# Exploring a nanobody interface with a DUF3024 protein

The target was a DUF3024 domain-containing protein from Gammaproteobacteria.

Target sequence: MTVSKLEEMSDRIELAHQRVQKDFQDINPVVGLSRKMRDIGYDVDVIMIDCHSTKRRIILLLHDDSPNTVRYQFAFLDKDPGDQYEDISHQELSEQMLYDWMVSYFSKTNL

Starting nanobody, numbered sequentially along the chain: QVQLQESGGGLVQAGGSLRLSCAASGNITLGLLAGWYRQAPGKEREFVAAIDSFGTIVYADSVKGRFTISRDNAKNTVYLQMNSLKPEDTAVYYCASFLLDYWGQGTQVTVSS

Co-folded model of the target and the binder:
């Protein structure tokens, strides 16, 4: 049985999220999967990791036609993210890297 | 707040055409995914069309072949060309930025028989 790319990434995010919450009381991100784009016919999964206290968002895009690549942006909850996205290998975007991204981007000391 | 402003609505005869525009203002640009929803009186809001920043387009089945969405990134504007309009296209049309969950104020399109 093959675990999907979305399921693998979701598992990594969940583990990283648990560690962030354990290590930092002031960083409490909310993770969401947007199903809306699939419902309207896009072949992409969108994961948003939201920090309400800093109004920051990490966006991950998993395109069906590029399954080994994740597109990402460090964005904001209350601003249009624009079109500047970066690529990273799905395999290279580890639980540890996600943890580091959340700590770095959602820390008030890095504002 | 994000400012999305629709224009181009109006009253038109069945079979006619309208072109809607939606502009993002301020220091913001259109994001990954911009598009249009519509809402007729007494109905739920219905997806119409979307275009992403890479040019990939999705239409609702009800408008395929009649409506064309396009995007001008330099002007931070998305357009909806509506041809062969039918009375069932009558609705308030809303521009949206999907990632920010913002909608504009809406523009009324009324198609008379």
């Amino acid at each position: 049985m093959t675990v999907s790319k979305l399921e693998e990434m979701s598992d990594r995010i969940e583990l990283a999220h648990q560690r962030v919450q354990k290590d930092f009381q002031d960083i409490n991100p909310v993770v969401g999967l947007s199903r809306k784009m699939r419902d309207i016919g896009y072949d992409v999964d969108v994961i948003m990791i939201d920090c309400h206290s800093t109004k920051r968002r990490i966006i991950l895009l998993l395109h069906d036609d590029s399954p080994n690549t994740v597109r990402y942006q460090f964005a904001f909850l209350d601003k249009d993210p624009g079109d500047q996205y970066e690529d990273i290998s799905h395999q290279e975007l580890s639980e540890q890297m996600l943890y580091d991204w959340m700590v770095s981007y959602f820390s008030k000391t890095n504002l | 707040q994000v400012q999305l402003q629709e224009s181009g609505g109006g009253l038109v005869q069945a079979g006619g055409s309208l072109r809607l525009s939606c502009a993002a203002s301020g220091n913001i640009t259109l994001g990954l995914l911009a598009g249009w929803y519509r809402q007729a009186p007494g109905k739920e809001r219905e997806f119409v069309a979307a275009i992403d920043s890479f040019g990939t387009i999705v239409y609702a089945d009800s408008v395929k072949g009649r409506f064309t969405i396009s995007r001008d990134n330099a002007k931070n504007t998305v357009y909806l060309q509506m041809n062969s309009l039918k009375p069932e296209d009558t609705a308030v049309y809303y521009c949206a930025s999907f990632l920010l969950d913002y909608w504009g104020q809406g523009t009324q399109v009324t198609v008379s028989s």

All structures and binding changes here came from computational predictions, not measurements.

## Round 1: L100M

The CDR3 replacement L100M left the modelled interaction essentially unchanged. The starting nanobody had no reliable binding pose, and the flexible methionine only grazed target L77. The starting sequence remained the current lead.

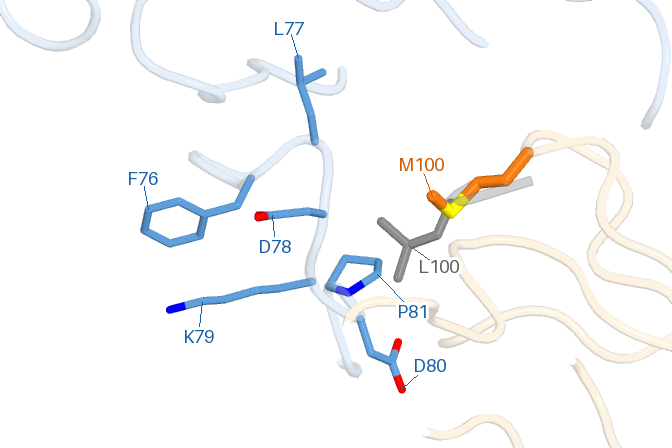
L100M near target residues F76 to P81, with the old side chain in gray, the new one in orange and the target in blue. The close-ups each come from a single predicted structure, whose polar contacts are dashed; the text counts only contacts that most of the models share.

## Round 2: L100R

L100R, at the same position, was disfavored by the calculation. Arginine put a positive charge in place of a hydrophobic side chain, but neither version settled into a dependable pose, so contacts could not explain the drop. Leucine stayed.

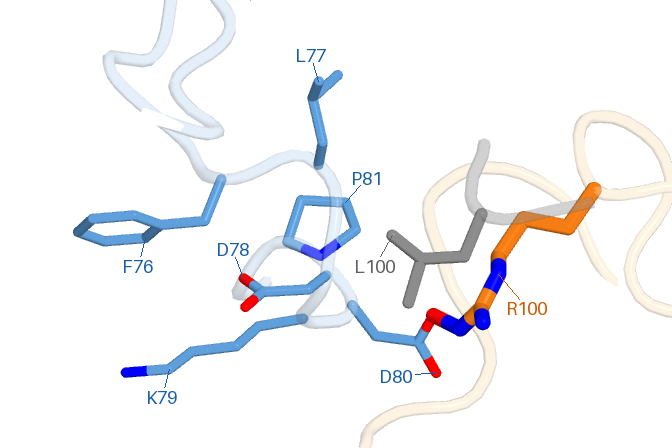
L100R beside the target stretch from F76 to P81.

## Round 3: I57T

With I57T in CDR2, the modelled interaction got stronger. Threonine kept isoleucine's branched shape while being smaller and more polar. A pose now emerged in which it brushed target Y42, though so light a contact hardly accounted for the gain. This variant became the current lead.

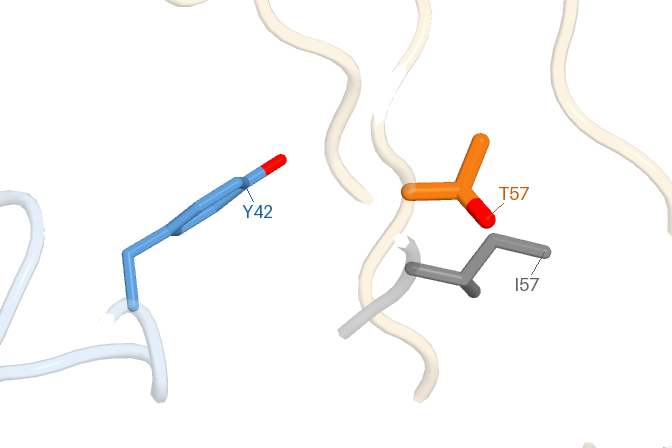
I57T and target Y42.

## Round 4: F54I+T57S+L99I

Combining F54I+T57S in CDR2 with L99I in CDR3 was predicted to destabilize the complex severely. In the current lead, binder F54 lay against target L61, R71 and Y85, binder T57 skimmed Y42, and binder L99 rested on K36 and M48. The variant had no credible pose and was dropped. Losing the broad ring at 54 was a plausible cause, but the replacements were not tested separately.

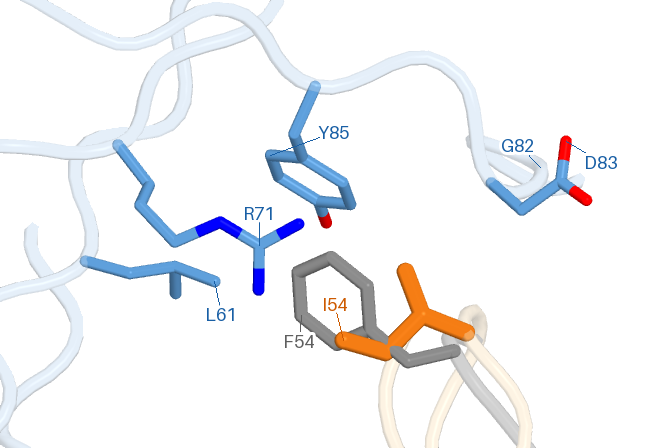
F54I with target L61, R71, G82, D83 and Y85.

## Round 5: L33V

L33V in CDR1 was expected to reduce affinity. The leucine had nestled against target M37 and I40, both in a helix, and the adjacent loop residue Y42. With valine, the pose became uncertain, perhaps because the shorter side chain could not span this hydrophobic patch. Leucine was retained.

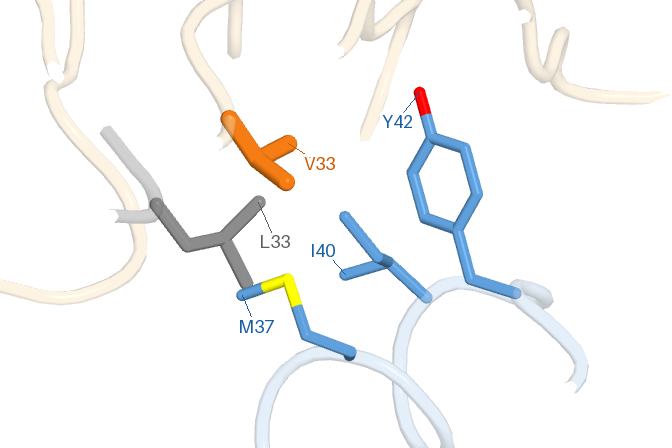
L33V alongside target M37, I40 and Y42.

## Round 6: L32I

Next door in CDR1, L32I made the modelled interaction weaker. Leucine had contacted target M37 and V46, whereas isoleucine met M48 and I59. Target M37 also lost its contact with binder D52 and gained one with binder L99. Because the two side chains are isomers, shape probably mattered more than hydrophobicity. The current lead was unchanged.

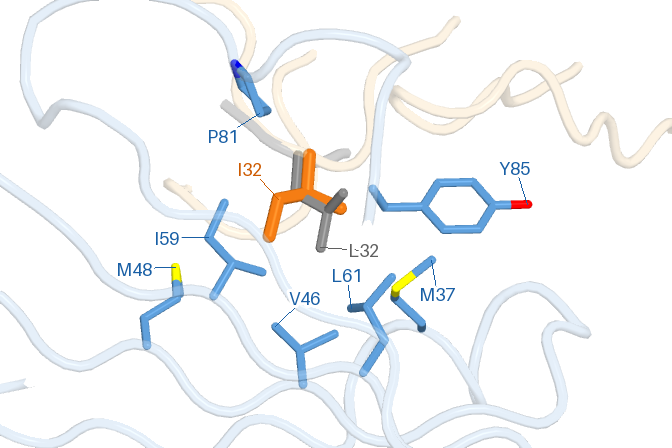
L32I among target M37, V46, M48, I59, L61, P81 and Y85.

## Round 7: S53R+F98H+L99F

The calculation strongly disfavored S53R in CDR2 together with F98H+L99F in CDR3. Binder S53 had sat against target P81. Binder F98 had contacted I40 and formed a backbone hydrogen bond to K36, while binder L99 leaned on K36 and M48. No trustworthy pose remained, and the set was discarded. Extra bulk at 53 or 99 may have crowded the interface, though no single replacement could be blamed.

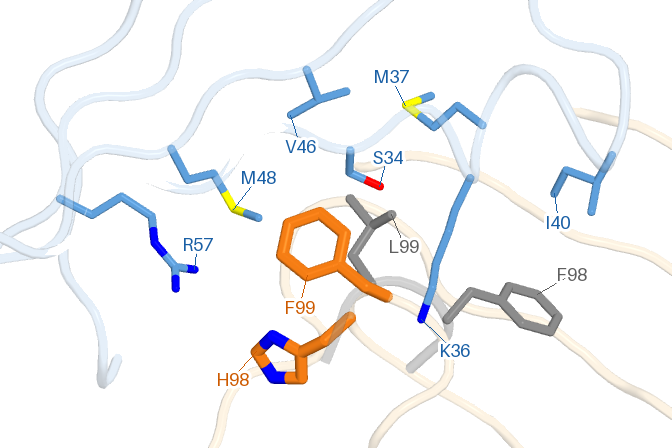
F98H+L99F laid onto the earlier design's pose, near target K36, M37, I40, V46 and M48.

## Round 8: N27R

N27R in CDR1 was expected to reduce affinity sharply. The asparagine had made only glancing contact with target D78. An arginine might have paired with that acidic residue, yet the variant had no well-defined pose. The old contact offered little explanation for so large a loss, and N27 stayed.

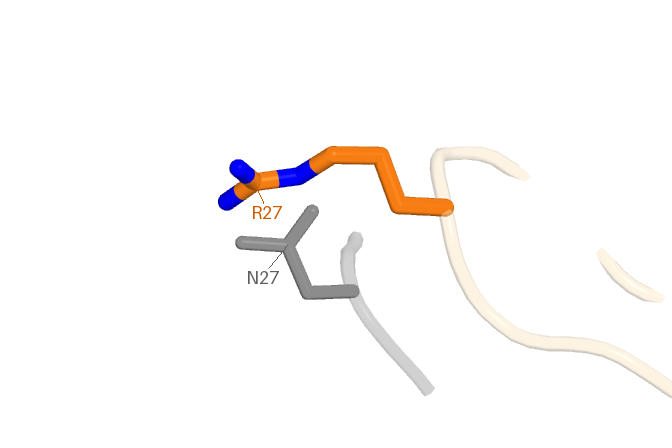
N27R, with no target residue close enough to be drawn.

## Round 9: F98I

F98I in CDR3 was predicted to stabilize the complex. Isoleucine preserved the backbone hydrogen bond to target K36 and packed against that lysine, where phenylalanine had packed against I40. Binder L99 gained contact with target M37, while binder D101 lost its salt bridge to K36. The smaller side chain may have let the loop settle more snugly, outweighing the lost charge pair. F98I joined the current lead.

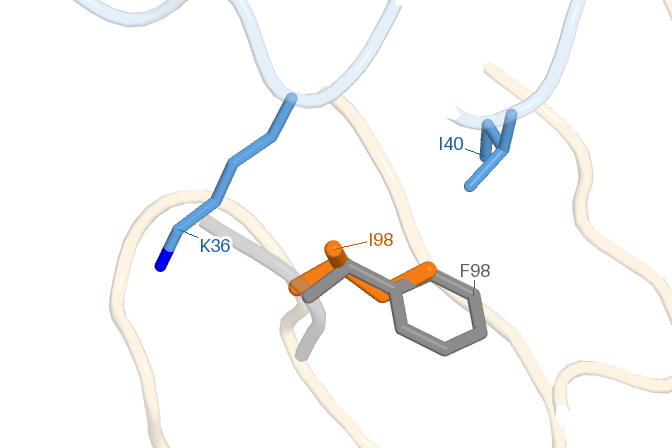
F98I with target K36 and I40.

## Round 10: D101S

The modelled interaction got weaker with D101S in CDR3. Aspartate had been only loosely in touch with target K36, and serine formed a hydrogen bond to it. However, the backbone hydrogen bond from binder I98 to the same lysine disappeared. The new bond thus seemed to come at the expense of an existing one, and serine was not kept.

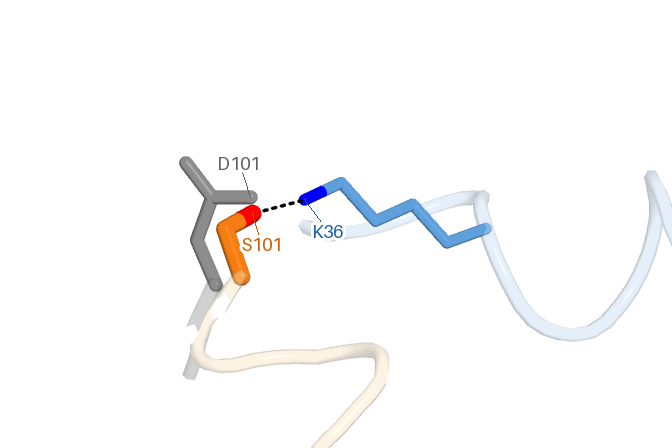
D101S next to target K36.

## Round 11: S53T+L99M

S53T in CDR2, paired with L99M in CDR3, was favored by the calculation. Serine had contacted target G82 and hydrogen-bonded to its backbone; threonine, with its extra methyl group, packed against Y85 instead. Methionine kept leucine's contacts with target K36 and V46 but gave up M37 and M48.

Elsewhere, binder L32 reached target L61 and binder A50 gained a backbone hydrogen bond to Y42, while binder T29 let go of target D78, K79 and D80. The benefit may have come from this broader reseating. Both replacements were carried forward, their individual contributions unknown.

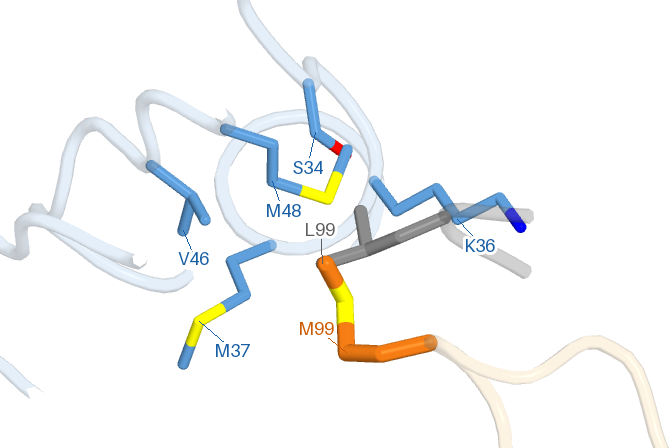
L99M near target S34, K36, M37, V46 and M48.

## Round 12: F54Y

F54Y in CDR2 was predicted to destabilize the complex greatly. Phenylalanine had contacted target L61, H63 and R71, all on strands, as well as Y85. Tyrosine held only R71 and Y85, and binder L32 also lost target L61. New contacts from binder T29 to K79 and D80, and from binder L33 to I40, evidently did not compensate. The added hydroxyl probably lacked room or a polar partner at this site, so F54 remained.

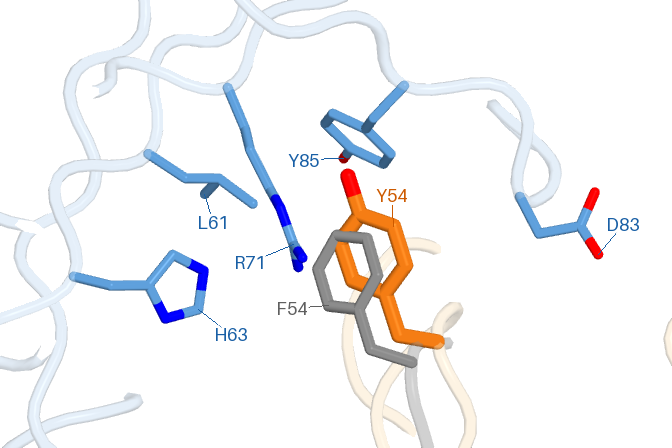
F54Y with target L61, H63, R71, D83 and Y85.

## Round 13: T56K+S97A+D101R

T56K in CDR2 plus S97A+D101R in CDR3 was expected to enhance affinity. Threonine 56 had packed against target Y42 and made a backbone hydrogen bond to it, whereas the longer, positive lysine reached target D65 and formed a salt bridge. Position 97 had no persistent target contact before or after, and position 101 lost its faint touch on K36.

The pose also shifted. Binder T53 left target Y85 and hydrogen-bonded to the backbone of D83, which binder T29 now contacted too. Binder A50 and D52 lost their backbone hydrogen bonds to target Y42, although D52 formed a different hydrogen bond with it. Added positive charge may have suited these acidic loops, but no replacement could claim the gain alone. The whole set entered the current lead.

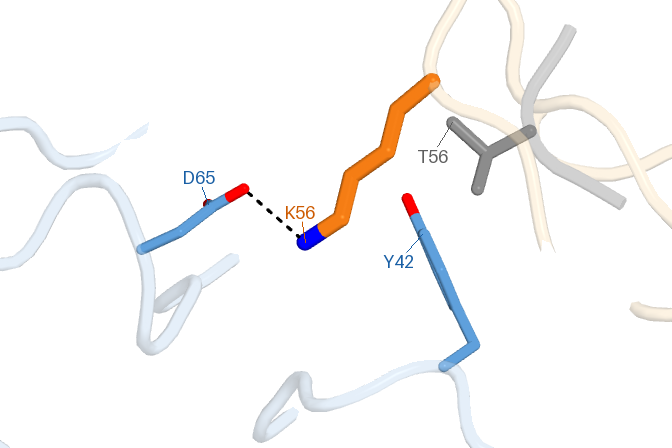
T56K with target Y42 and D65.

## Round 14: T53V+K56S+L100R

With T53V+K56S in CDR2 and L100R in CDR3, the modelled interaction became much weaker. Valine lacked the hydroxyl of binder T53, which had been hydrogen-bonded to the target D83 backbone. Serine could not reproduce the K56 salt bridge to target D65, and arginine replaced a leucine resting on target D80 and P81. No convincing pose was found, and the variant was set aside.

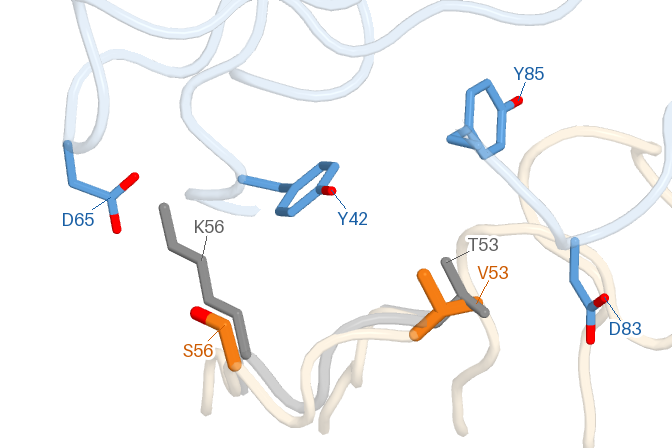
T53V+K56S laid onto the earlier design's pose, with target Y42, D65, D83 and Y85.

## Round 15: L32F+T53N+V58M

L32F in CDR1 with T53N+V58M in CDR2 was heavily disfavored by the calculation. Binder L32 had fitted against target L61 and Y85, binder T53 against D83, and binder V58 against G41 and Y42. Each replacement was larger, so crowding was a reasonable guess, but without a reliable pose the cause could not be located. None was adopted.

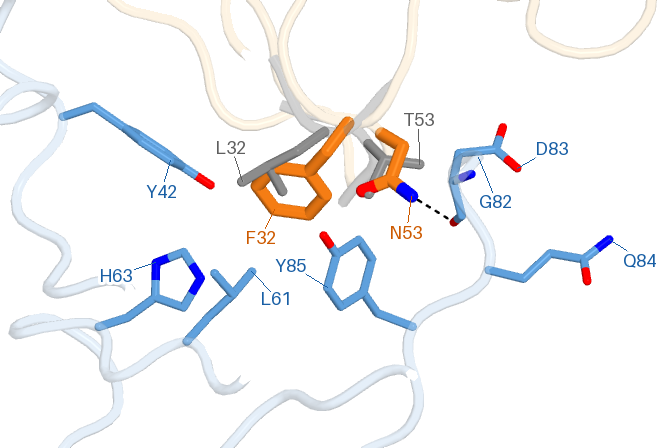
L32F+T53N near target Y42, L61, H63 and G82 to Y85.

## Round 16: T53V+K56S

T53V+K56S, this time with L100 intact, was expected to reduce affinity substantially. Valine packed against target G82, D83 and Y85 but lacked threonine's hydrogen bond. Serine made a backbone hydrogen bond to target Y42 in place of lysine's salt bridge to D65.

Binder D52 also lost its hydrogen bond to Y42, and target D83 lost both its contact with binder T29 and its salt bridge to the nanobody's framework R71. The CDR2 pair was therefore enough for a large predicted loss without L100R, probably by unravelling this polar network. The current lead stood.

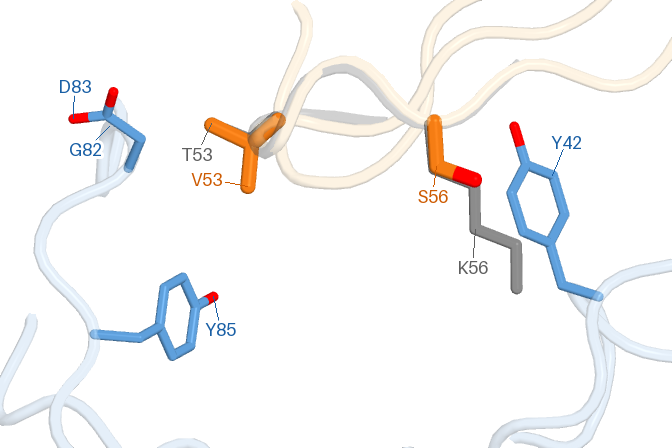
T53V+K56S with the old binder laid onto the new pose, showing target Y42, G82, D83 and Y85.

## Round 17: Y102L

Y102L in CDR3 was predicted to destabilize the complex considerably. Tyrosine had both packed against target D80 and hydrogen-bonded to it, while leucine made no lasting target contact. Binder T29 and R71 again lost hold of target D83, suggesting that the tyrosine helped position the nanobody along this acidic loop. Y102 was kept.

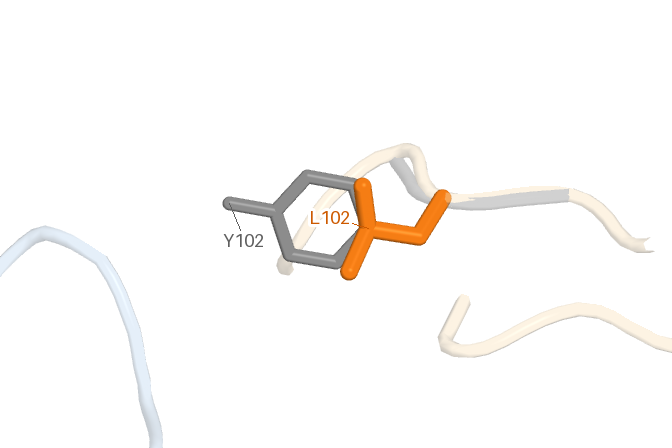
Y102L with the old binder laid onto the new pose and no target residue near enough to draw.

## Round 18: T29S+T53D+L100I

The modelled interaction got far weaker with T29S+T53D+L100I, a set spanning the CDRs. Position 29 went from packing against target D83 to grazing P81. Aspartate 53 traded threonine's hold on D83 for a salt bridge to target R71, and isoleucine 100 kept target D80 but lost P81.

Binder M99 gained target V46, but binder L33 lost M37, binder F54 lost Y85, and the framework salt bridge to D83 broke. The new charge pair apparently could not offset these losses, and the variant was rejected.

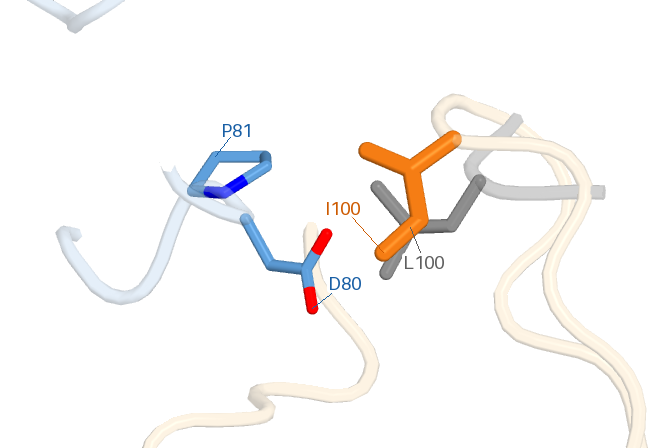
L100I with target D80 and P81.

## The resulting design

The best design was the one from round 13, carrying S53T+T56K+I57T+S97A+F98I+L99M+D101R. It had a confidently modelled interface and much stronger predicted binding than the start.

Final nanobody: QVQLQESGGGLVQAGGSLRLSCAASGNITLGLLAGWYRQAPGKEREFVAAIDTFGKTVYADSVKGRFTISRDNAKNTVYLQMNSLKPEDTAVYYCAAIMLRYWGQGTQVTVSS

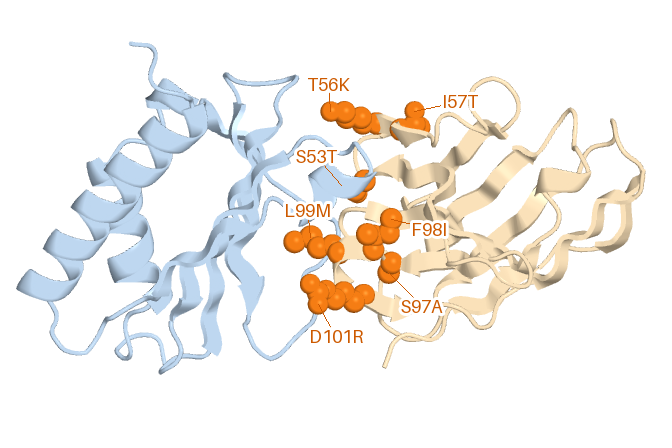
The whole final complex, with the target in pale blue, the binder in pale orange and side chains that differ from the start as orange spheres.

## What this target wants from a binder

The predictions favored a closely fitted hydrophobic center. Binder L33 and M99 covered target M37, with framework F47 on I40, while binder L32 and F54 met the surface formed by target L61, R71 and Y85. Binder L33, V58 and the hydrogen-bonding D52 gathered around target Y42. Leucine was preferred at 32 and 33, and phenylalanine at 54. Isoleucine beat phenylalanine at 98, as threonine beat isoleucine at 57, though neither was a main contact in the final pose.

Around that center, the calculations favored hydrogen-bond donors and positive charges facing the target's acidic loops: binder K56 at D65, T53 and framework R71 at D83, and Y102 at D80. Binder T29 and L100 added packing there. The preferences at 29, 53, 56, 58 and 99 were less certain, since those positions changed only in combinations.

The predictions argued against shortening L33, reshaping L32, adding a hydroxyl to F54, trading Y102 for leucine or stripping the polar contacts from 53 and 56 together. Positive charge was not welcome everywhere, as arginine at 27 or 100 showed, and new hydrogen bonds or salt bridges did not ensure a predicted gain when neighboring contacts were lost.